The target is PRELI domain-containing protein 2-like isoform X1 from Rhopilema esculentum.

Target sequence, possibly a single domain: MQREGDSTQIDGLGGSQTGKWQNMVLKAEFSHLFKFPFSKVVEAYFKKYEGGRDPNVQGITVDEHWQDKDNGIEYWRRSGKCNNVCPWFLRKFLADPSVFFVEEVILDNVKERLVLHTQNITYSNYIILEEKSEFRRSECNTNWTQFVQQGTIDAKGLGSVSSFVERFAKSFLVQGGSKSVSIMEELLTSHFAC

Starting nanobody binder, numbered sequentially along the chain: QVQLQESGGGLVQAGGSLRLSCAASGNLSSFRSDGWYRQAPGKEREFVASIFSFGVTIYADSVKGRFTISRDNAKNTVYLQMNSLKPEDTAVYYCAVNRVTQKTKEGFQYYWGQGTQVTVSS

Structure prediction before any mutation:
């Protein structure tokens, strides 16, 4: 199969399941049920990076904060600085000691829904690491909160996506979500233990 | 490399309606916000409305209940439906896209359209 035209060319002789790298997104999904009320889970979310709880996060800055009080909606844009944890085989190309990411946070107090959209800034010309997440009051139990996260990786500037890169990327997204959940569960437990 | 083209402006009587469109082309990321701003003669450019990820919208107090921002992702087009127009809505309306980039220190870059005139007569 020949490449199509332009920068969107996807080469494939055996159709969509060829071993050829395509301009496609690698995806991973993660979910967790917090057995705590939505308001408490939101509080824990905003506190999870405090006090060095995640040693790879060097700092978080609120870049914008906007409120629509009439509709109960709050919006934040935050920037984070993190250690570069890229694997050794990428260190030759991605050598910066720190990487930056950006996060949009949207809180709907009426619907009891918190949505997040996160993407890397550093190296975004070569690789796009993106997460879309949602905390929502559980329909089954109003004292519980459902968390769902979808992470995606677009390695458009790294050439072919090998099985090692794909496996690392999916593991990275899942482990990031799992670490976030662990920090939040610890915070939530601390609130009740006083 | 992002280009924005507004359309839909014009002259309308007070109480009337207009729908502005902003077609975006070029290299657009999924991480962006789209918005409308306006500038009346002799005044600073002011915020009108924005639409963010997940379709969340925020409006300036002066236009709440009268204006509606929406986005058609398939067409890469943002709309501003303006109802119950008042003479004080007279301005040049600009669409804007704020997109992630590593080309700036802030990590974002605004792209602006050329503007479309909206004139509301008494």
């Amino acid at each position: 199969m020949q490449r199509e035209g332009d920068s969107t060319q996807i080469d494939g002789l055996g159709g969509s399941q060829t071993g050829k790298w395509q301009n496609m997104v690698l995806k991973a999904e993660f979910s967790h049920l917090f057995k705590f009320p939505f308001s408490k889970v939101v509080e824990a979310y905003f506190k999870k990076y405090e006090g060095g709880r995640d040693p790879n996060v060097q700092g978080i800055t609120v870049d914008e904060h906007w409120q629509d009080k009439d509709n109960g909606i709050e919006y934040w844009r935050r920037s984070g600085k993190c250690n570069n944890v890229c694997p050794w085989f990428l260190r030759k190309f991605l050598a910066d000691p720190s990487v930056f990411f950006v996060e949009e946070v949207i809180l709907d107090n009426v619907k009891e829904r918190l949505v997040l959209h996160t993407q890397n800034i550093t190296y975004s010309n070569y690789i796009i690491l993106e997460e879309k997440s949602e905390f929502r009051r559980s329909e089954c139990n109003t004292n519980w909160t459902q968390f769902v996260q979808q992470g995606t990786i677009d390695a458009k500037g790294l050439g072919s996506v090998s099985s090692f890169v794909e496996r690392f990327a999916k593991s990275f997204l899942v482990q990031g979500g799992s670490k976030s959940v662990s920090i939040m569960e610890e915070l939530l437990t601390s609130h009740f233990a006083c | 490399q992002v280009q924005l083209q507004e359309s839909g402006g014009g002259l309308v009587q007070a109480g009337g309606s207009l729908r502005l469109s902003c077609a975006a082309s070029g290299n657009l990321s999924s991480f962006r916000s789209d918005g409308w701003y306006r500038q009346a003669p002799g005044k600073e450019r002011e915020f009108v409305a924005s639409i963010f990820s997940f379709g969340v919208t925020i409006y300036a107090d002066s236009v709440k209940g009268r204006f509606t921002i929406s986005r058609d992702n398939a067409k890469n087009t943002v709309y501003l439906q303006m109802n119950s127009l008042k003479p004080e809505d007279t301005a040049v309306y600009y669409c804007a896209v704020n997109r992630v980039t590593q080309k700036t220190k802030e990590g974002f870059q605004y792209y602006w359209g050329q503007g479309t005139q909206v004139t509301v007569s008494s």

All structures and binding outcomes here come from computation, and none has been measured.

## Trial 1

Binder Phe52, in CDR2, rests against target Tyr75, while Phe108, in CDR3, lies on target Arg77 and Val102. What does p.Phe52Arg/p.Phe108Tyr do?

The variant ranks far better and becomes the running best. Arg52 still packs against target Tyr75, now hydrogen-bonds to it, and forms a salt bridge with Glu64, despite the like charge of Arg77 nearby. Tyr108 keeps the old contacts. The new polar bonds probably help, although neither replacement is tested alone.

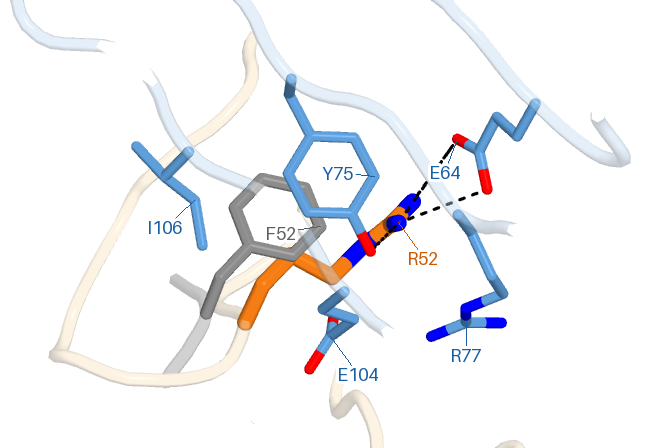
Replacement p.Phe52Arg, with the old side chain gray, the new one orange, and target residues including Glu64, Tyr75 and Arg77 blue. These views use one predicted model apiece and draw its polar contacts as dashes; the discussion ignores those that don't recur across predictions.

## Trial 2

Binder Ser29, in CDR1, has no stable partner, Arg52 bonds to target Glu64 and Tyr75, and Val100, in CDR3, touches target Ile121. How does p.Ser29Phe/p.Arg52Tyr/p.Val100Ile fare?

It ranks far worse than the running best. Phe29 reaches target Ile128, Ile100 adds target Val102, and Tyr52 hydrogen-bonds to target Glu64 while lying against Trp66 and Tyr75. However, the binder shifts, and its Gln102 loses target Ser124 and Asn125. The extra packing may not repay these losses and the missing salt bridge.

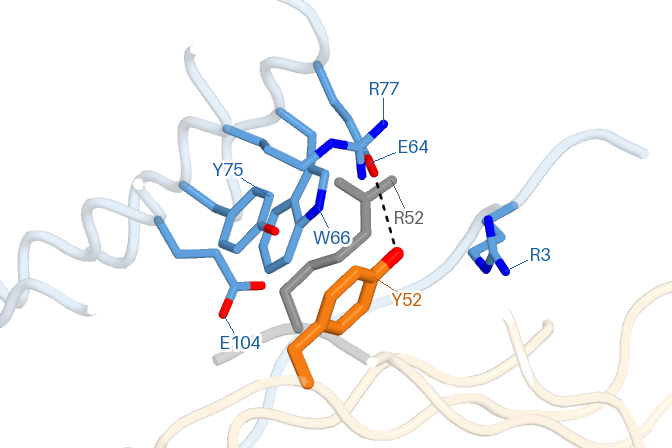
Replacement p.Arg52Tyr beside target Glu64, Trp66 and Tyr75.

## Trial 3

Binder Phe31, in CDR1, covers target strand residues Val102 to Glu104 and His117 to Gln119. Arg52 pairs with target Glu64, and binder Glu106 has no lasting contact. What follows from p.Phe31Leu/p.Arg52Tyr/p.Glu106Lys?

Predicted binding is reduced. Leu31 covers most of the same patch, Tyr52 hydrogen-bonds to target Glu64 and Trp66, and Lys106 only grazes the target. Packing lost elsewhere, against target Ile106, Ile121 and Asn125, may contribute to the decline.

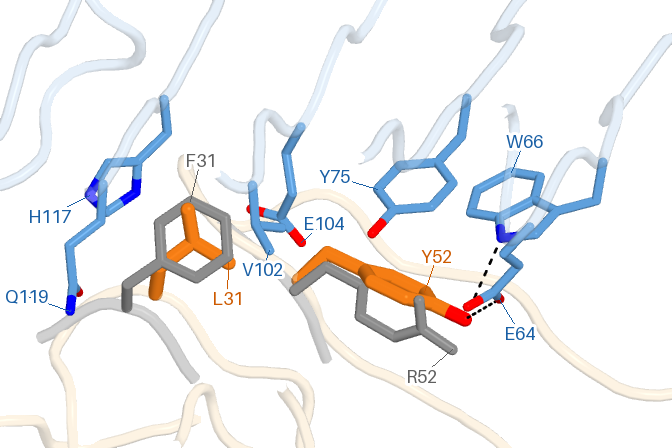
Replacements p.Phe31Leu/p.Arg52Tyr with target Glu64, Trp66, Val102 and His117.

## Trial 4

Binder Ser29 is still unengaged, and Arg52 still holds target Glu64 and Tyr75. Where does p.Ser29Phe/p.Arg52Tyr rank?

It ranks far worse, and the binder cannot be placed reliably enough to read contacts. This pair thus fares poorly with or without the Ile100 of trial 2, but the effects of its two replacements cannot be separated.

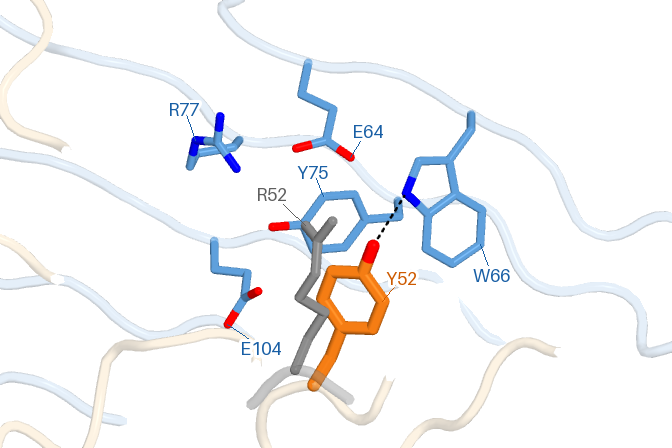
Replacement p.Arg52Tyr with target Glu64, Trp66, Tyr75 and Arg77.

## Trial 5

Binder Ser33 brushes target Arg77, and Ser53, in CDR2, hydrogen-bonds to target Glu104 and His117. What is the effect of p.Ser33Gly/p.Ser53Gly?

The variant is predicted to bind much more weakly. Gly33 remains peripheral, while Gly53 bonds to target Glu104 through its backbone but loses His117. Binder Arg52 and Gln102 also lose hydrogen bonds to target Tyr75 and Ser124, respectively. The missing hydroxyl at position 53 and more flexible loops are plausible causes.

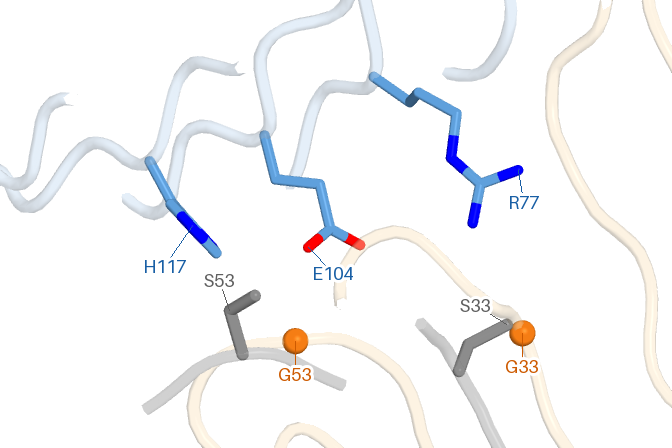
Replacements p.Ser33Gly/p.Ser53Gly near target Arg77, Glu104 and His117.

## Trial 6

Binder Phe31 sits on the patch around target Val102 and His117, Arg52 pairs with target Glu64, and Ile58, in CDR2, leans on target Trp66. How does p.Phe31Leu/p.Arg52Tyr/p.Ile58Arg compare?

Predicted binding is improved, and all three replacements join Tyr108 in the running best. Leu31 keeps most of its patch, and Arg58 lies against target Trp66. Tyr52 hydrogen-bonds to target Glu64 and Trp66, packing against both and Tyr75. Binder Tyr108 gains a hydrogen bond to target Arg77, and Val100 reaches target Val102.

Trial 3 shares Leu31 and Tyr52, so the difference lies in gaining Arg58, keeping binder Glu106, or both. Arginine may suit this spot because it can lie along a tryptophan ring while bringing positive charge toward an acidic region.

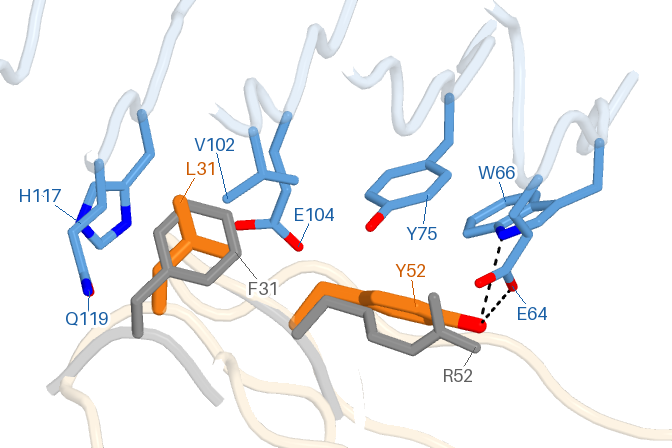
Replacements p.Phe31Leu/p.Arg52Tyr among target Glu64, Trp66, Tyr75 and His117.

## Trial 7

Binder Ser30 hydrogen-bonds to target Glu130, Leu31 occupies the strand patch, and Asn98 skims target Arg77. What happens with p.Ser30Arg/p.Leu31Ile/p.Asn98Lys?

These replacements are expected to reduce affinity greatly. The binder moves, with its Lys98 and Arg32 forming salt bridges to target Glu64 and Glu104, respectively. Arg30 loses the hydrogen bond and Ile31 has no stable contact, suggesting that new charge pairs cannot make up for the original CDR1 fit.

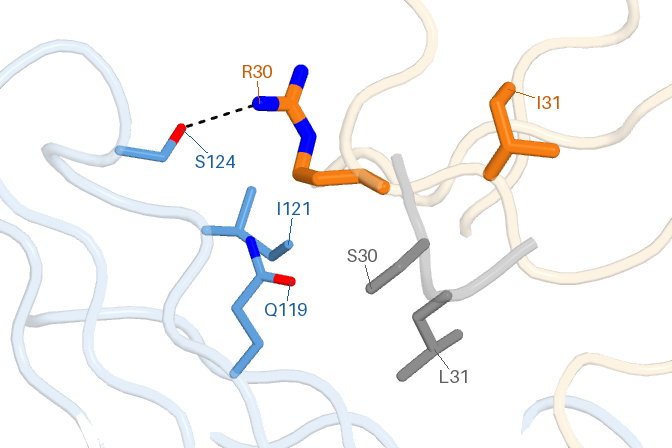
Replacements p.Ser30Arg/p.Leu31Ile near target Gln119, Ile121 and Ser124, with the old binder overlaid on the new pose.

## Trial 8

Binder Ser30 bonds to target Glu130, and Tyr52 to target Glu64 and Trp66. What is predicted for p.Ser30Asn/p.Tyr52Trp?

The design ranks far worse. No dependable binding arrangement emerges, so contacts cannot explain the result. Tryptophan is bulkier than tyrosine and lacks its hydroxyl, which could matter, but Asn30 may also contribute.

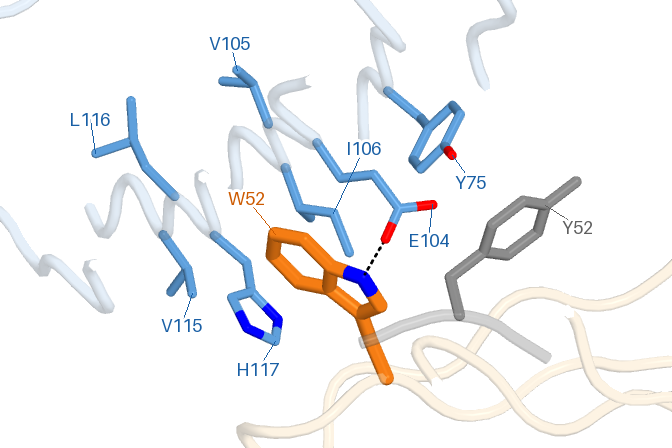
Replacement p.Tyr52Trp with target Tyr75, Glu104, Ile106 and His117.

## Trial 9

Binder Phe54, in CDR2, nestles among target Ile106, Val115, Leu116, His117 and Lys132, while Val100 meets target Val102 and Ile121. How does p.Phe54Trp/p.Val100Leu do?

It is predicted to bind more weakly. Trp54 keeps most of those neighbours but loses target His117, and Leu100 exchanges its hydrophobic partners for the target's charged Arg77 and Glu104. The larger side chains may fit these sites less well.

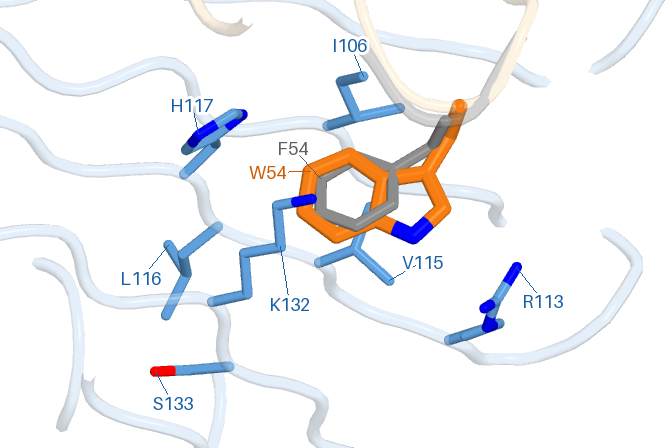
Replacement p.Phe54Trp among target Ile106, Val115, His117 and Lys132.

## Trial 10

Binder Arg58 rests on target Trp66. Gln102, in CDR3, touches target Ile121 and hydrogen-bonds to the backbone of Tyr123 and Ser124. What comes of p.Arg58Leu/p.Gln102Ile?

Predicted binding is sharply reduced. Leu58 contacts target Trp66 and Asp68, while Ile102 loses the hydrogen bonds and scarcely reaches Ile121. Binder Asp61 now lies close to target Asp70. Removing a positive charge near these acidic residues may be costly, though the change at position 102 could share the blame.

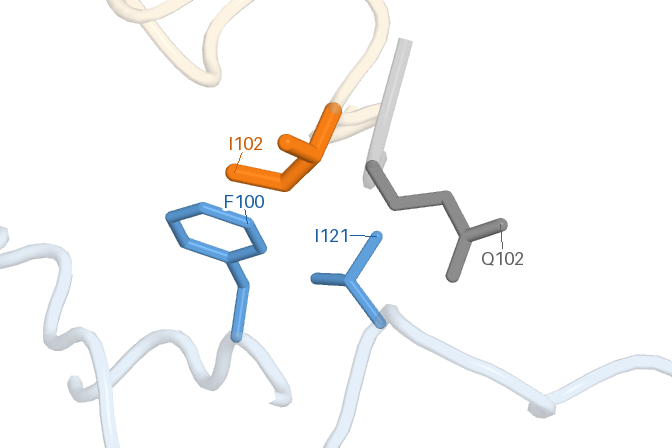
Replacement p.Gln102Ile near target Phe100 and Ile121, with the old binder overlaid on the new pose.

## Trial 11

Binder Tyr52 and Arg58 both press against target Trp66, which Thr57 only brushes. Where does p.Tyr52His/p.Thr57Glu/p.Arg58Trp land?

It ranks far worse, with a placement too uncertain to interpret. One possibility is that adding a negative charge and removing a positive one makes CDR2 a poor match for the acidic stretch around target Glu64 and Asp68.

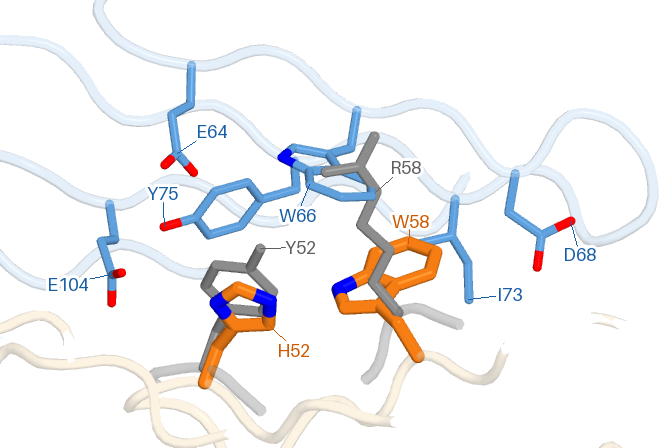
Replacements p.Tyr52His/p.Arg58Trp with target Glu64, Trp66, Asp68 and Tyr75.

## Trial 12

Binder Tyr52 bonds to target Glu64 and Trp66, Ser53 bonds to target Glu104 and His117, and Thr101 grazes target Ile121 and Ser124. What does p.Tyr52Pro/p.Ser53Asn/p.Thr101Ala bring?

A large reduction in affinity is expected. Pro52 retains only target Tyr75, Asn53 still bonds to Glu104 and His117, and Ala101 has no regular partner. Target Glu130 and Lys132 also lose their contacts with binder Ser30 and Phe54. Proline cannot supply tyrosine's hydrogen bonds and may distort CDR2.

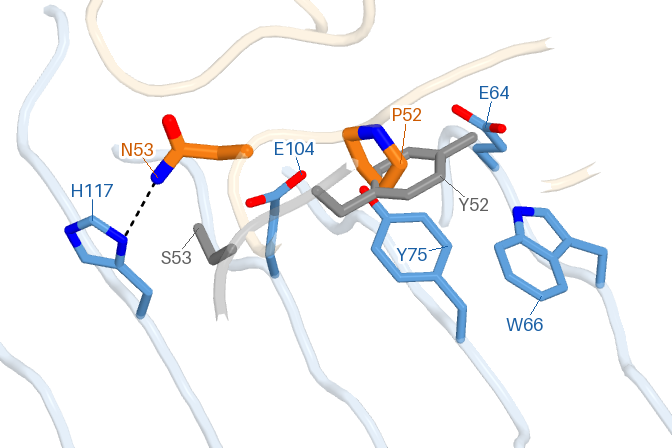
Replacements p.Tyr52Pro/p.Ser53Asn beside target Glu64, Tyr75, Glu104 and His117.

## Trial 13

Binder Tyr52 spans target Glu64, Trp66 and Tyr75, with Thr57 at the fringe of Trp66. How does the design respond to p.Tyr52Ser/p.Thr57Glu?

It is predicted to bind far more weakly. Ser52 hardly reaches the target, Glu57 finds no steady partner, and binder Leu31, Phe54 and Val100 each lose some packing. Serine has a hydroxyl, but it is probably too short to stand in for tyrosine.

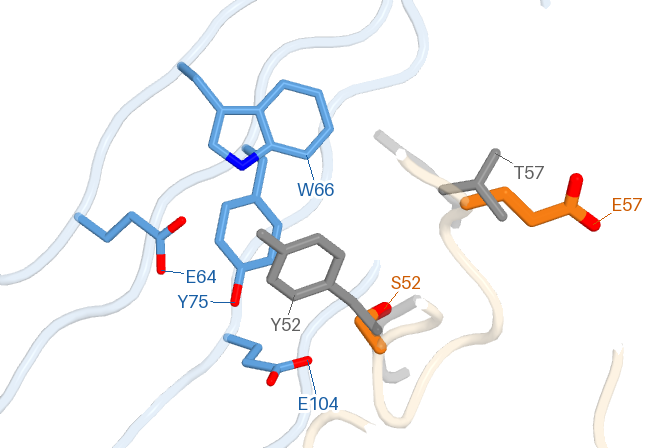
Replacements p.Tyr52Ser/p.Thr57Glu near target Glu64, Trp66 and Tyr75.

## Trial 14

Binder Gln102 hydrogen-bonds to the target backbone at Tyr123 and Ser124, and Tyr108 to target Arg77. What results from p.Gln102Ala/p.Tyr108Phe?

Predicted binding is essentially unchanged, and the running best stays. Those hydrogen bonds disappear, with Ala102 just skimming target Ile121 and Phe108 still lying on target Arg77 and Val102. The bonds appear dispensable here, which hints that their loss at position 102 does not by itself explain trial 10.

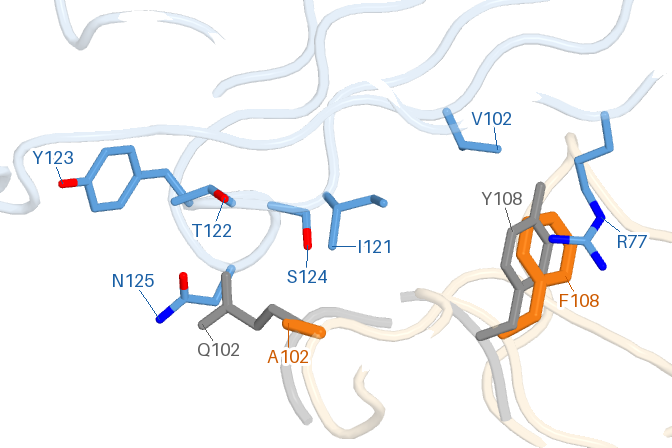
Replacements p.Gln102Ala/p.Tyr108Phe with target Arg77, Val102, Ile121, Tyr123 and Ser124.

## Trial 15

Binder Ser29 lightly touches target Gln119, Val56 contacts target Trp66 and Ile106, and Arg58 also meets Trp66. How does p.Ser29Gln/p.Val56Trp/p.Arg58Ala rank?

It ranks far worse. Gln29 stays marginal, Trp56 additionally reaches target Ile73 and Tyr75, and Ala58 falls out of contact. The binder shifts, and its Tyr52 no longer packs against target Trp66. Crowding by the new ring, loss of the arginine, or both may be responsible.

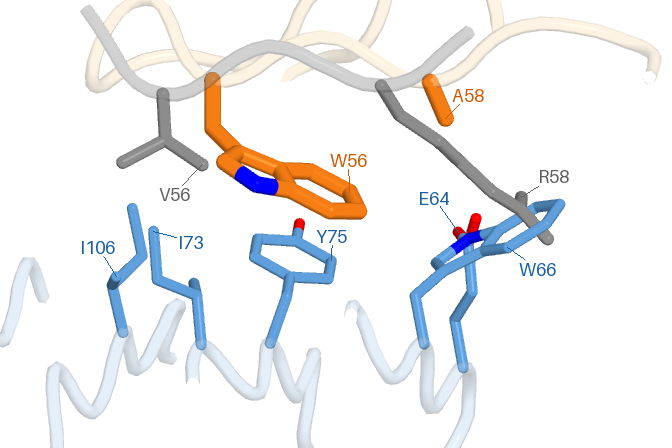
Replacements p.Val56Trp/p.Arg58Ala among target Trp66, Ile73, Tyr75 and Ile106.

## Trial 16

Binder Leu31 covers the patch that includes target Glu104 and His117, Tyr52 bonds to target Glu64 and Trp66, and Arg58 lies on Trp66. What follows from p.Leu31Glu/p.Tyr52Val/p.Arg58Lys?

Predicted binding is greatly reduced. Glu31 forms a salt bridge with target Lys132 but sits near the like-charged Glu130. Val52 keeps only target Tyr75, Lys58 stays on Trp66, and binder Ser30 and Ser53 lose hydrogen bonds. Repulsion and lost contacts probably outweigh the new charge pair.

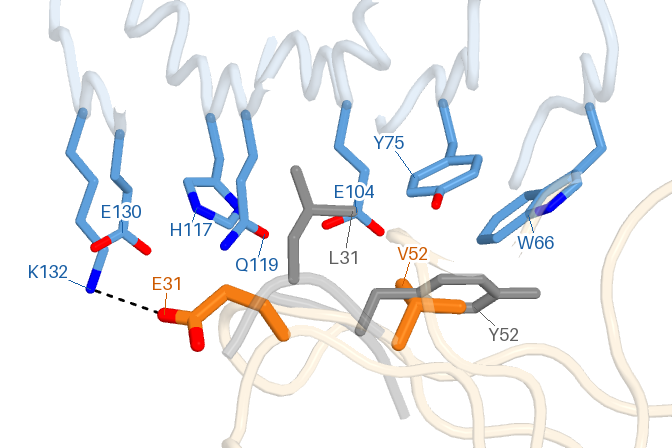
Replacements p.Leu31Glu/p.Tyr52Val with target Tyr75, His117, Glu130 and Lys132.

## Trial 17

Binder Leu31 and Phe54 share target His117, the first extending to Val102 and the second to Val115 and Lys132. What is the effect of p.Leu31Glu/p.Phe54Val?

The pair is expected to reduce affinity. Glu31 hydrogen-bonds to target His117 but lies close to Glu104 and Glu130, while Val54 reaches only target Glu104 and Ile106. An acid among acids and a shrunken hydrophobic contact are both likely drawbacks.

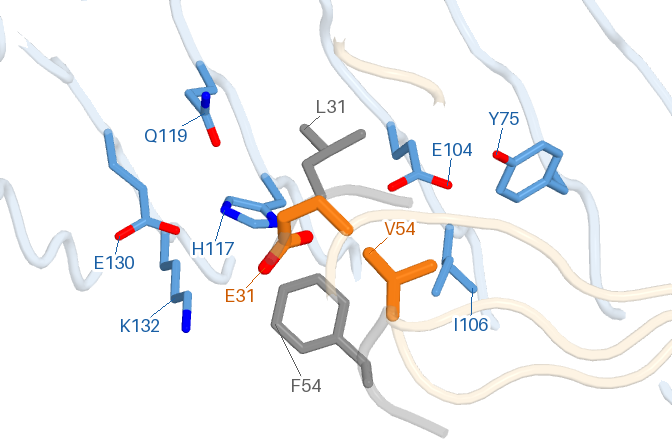
Replacements p.Leu31Glu/p.Phe54Val near target Glu104, Ile106, His117 and Glu130.

## Trial 18

Binder Ser30 bonds to target Glu130, Phe54 covers the area around target Val115, and Val56 touches target Trp66 and Ile106. How does p.Ser30Thr/p.Phe54Asp/p.Val56Ser fare?

It ranks far worse, and the modelled complex is too uncertain to supply contacts. Small polar or charged side chains would plausibly pack poorly against this largely hydrophobic surface.

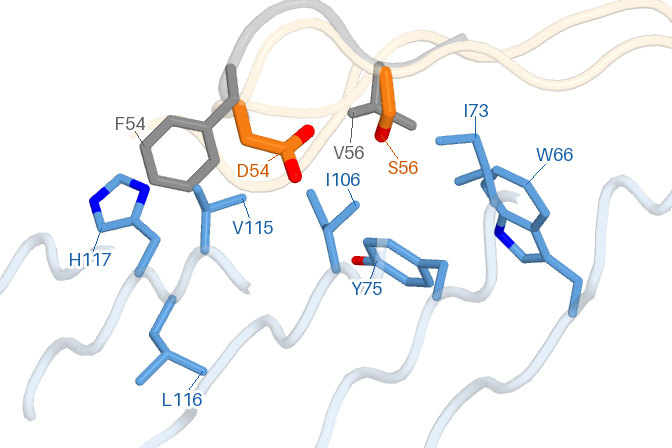
Replacements p.Phe54Asp/p.Val56Ser near target Trp66, Ile106 and Val115, with the variant overlaid on the earlier design's pose.

## The overall best

The best design comes from trial 6 and carries p.Phe31Leu/p.Phe52Tyr/p.Ile58Arg/p.Phe108Tyr relative to the start. It ranks far better than the starting nanobody, and its interface is predicted with confidence.

Final sequence: QVQLQESGGGLVQAGGSLRLSCAASGNLSSLRSDGWYRQAPGKEREFVASIYSFGVTRYADSVKGRFTISRDNAKNTVYLQMNSLKPEDTAVYYCAVNRVTQKTKEGYQYYWGQGTQVTVSS

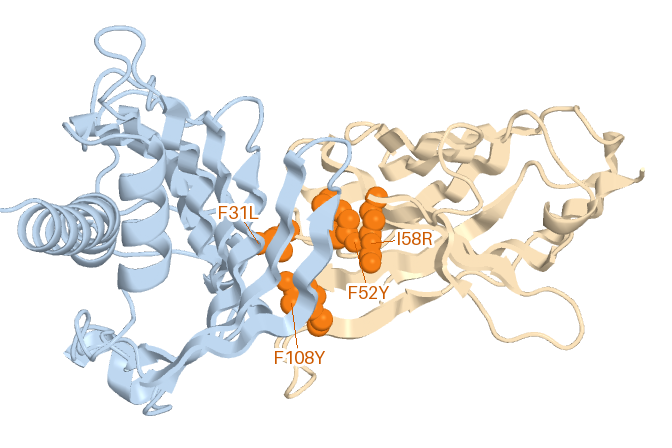
The whole final complex, with the target pale blue, the binder pale orange, and side chains that differ from the start as orange spheres.

## What the predictions favor

The predictions favor a binder that packs across the target's strands while hydrogen-bonding to their polar side chains. Because every trial combines replacements, the preferences at single positions are inferences.

CDR2 carries much of the interface. Binder position 52 appears to need a long side chain that packs against target Tyr75 and bonds to Glu64: arginine, or tyrosine in the company of Leu31 and Arg58. Binder Ser53 supplies a small polar group for target Glu104 and His117, Phe54 and Val56 provide hydrophobic packing, and Arg58 covers target Trp66.

In CDR1, the favored residues are Ser30 opposite target Glu130, and leucine or phenylalanine at position 31. In CDR3, they are a compact hydrophobic Val100 and an aromatic ring at 108, while the hydrogen bonds of Gln102 and Tyr108 seem optional.

The predictions disfavor designs with acidic residues at binder positions 31, 54 or 57, short side chains at 52, glycines at 33 and 53 together, or extra bulk at 54, 56 or 100. New contacts that come with a shift of the whole binder also accompany a much worse ranking.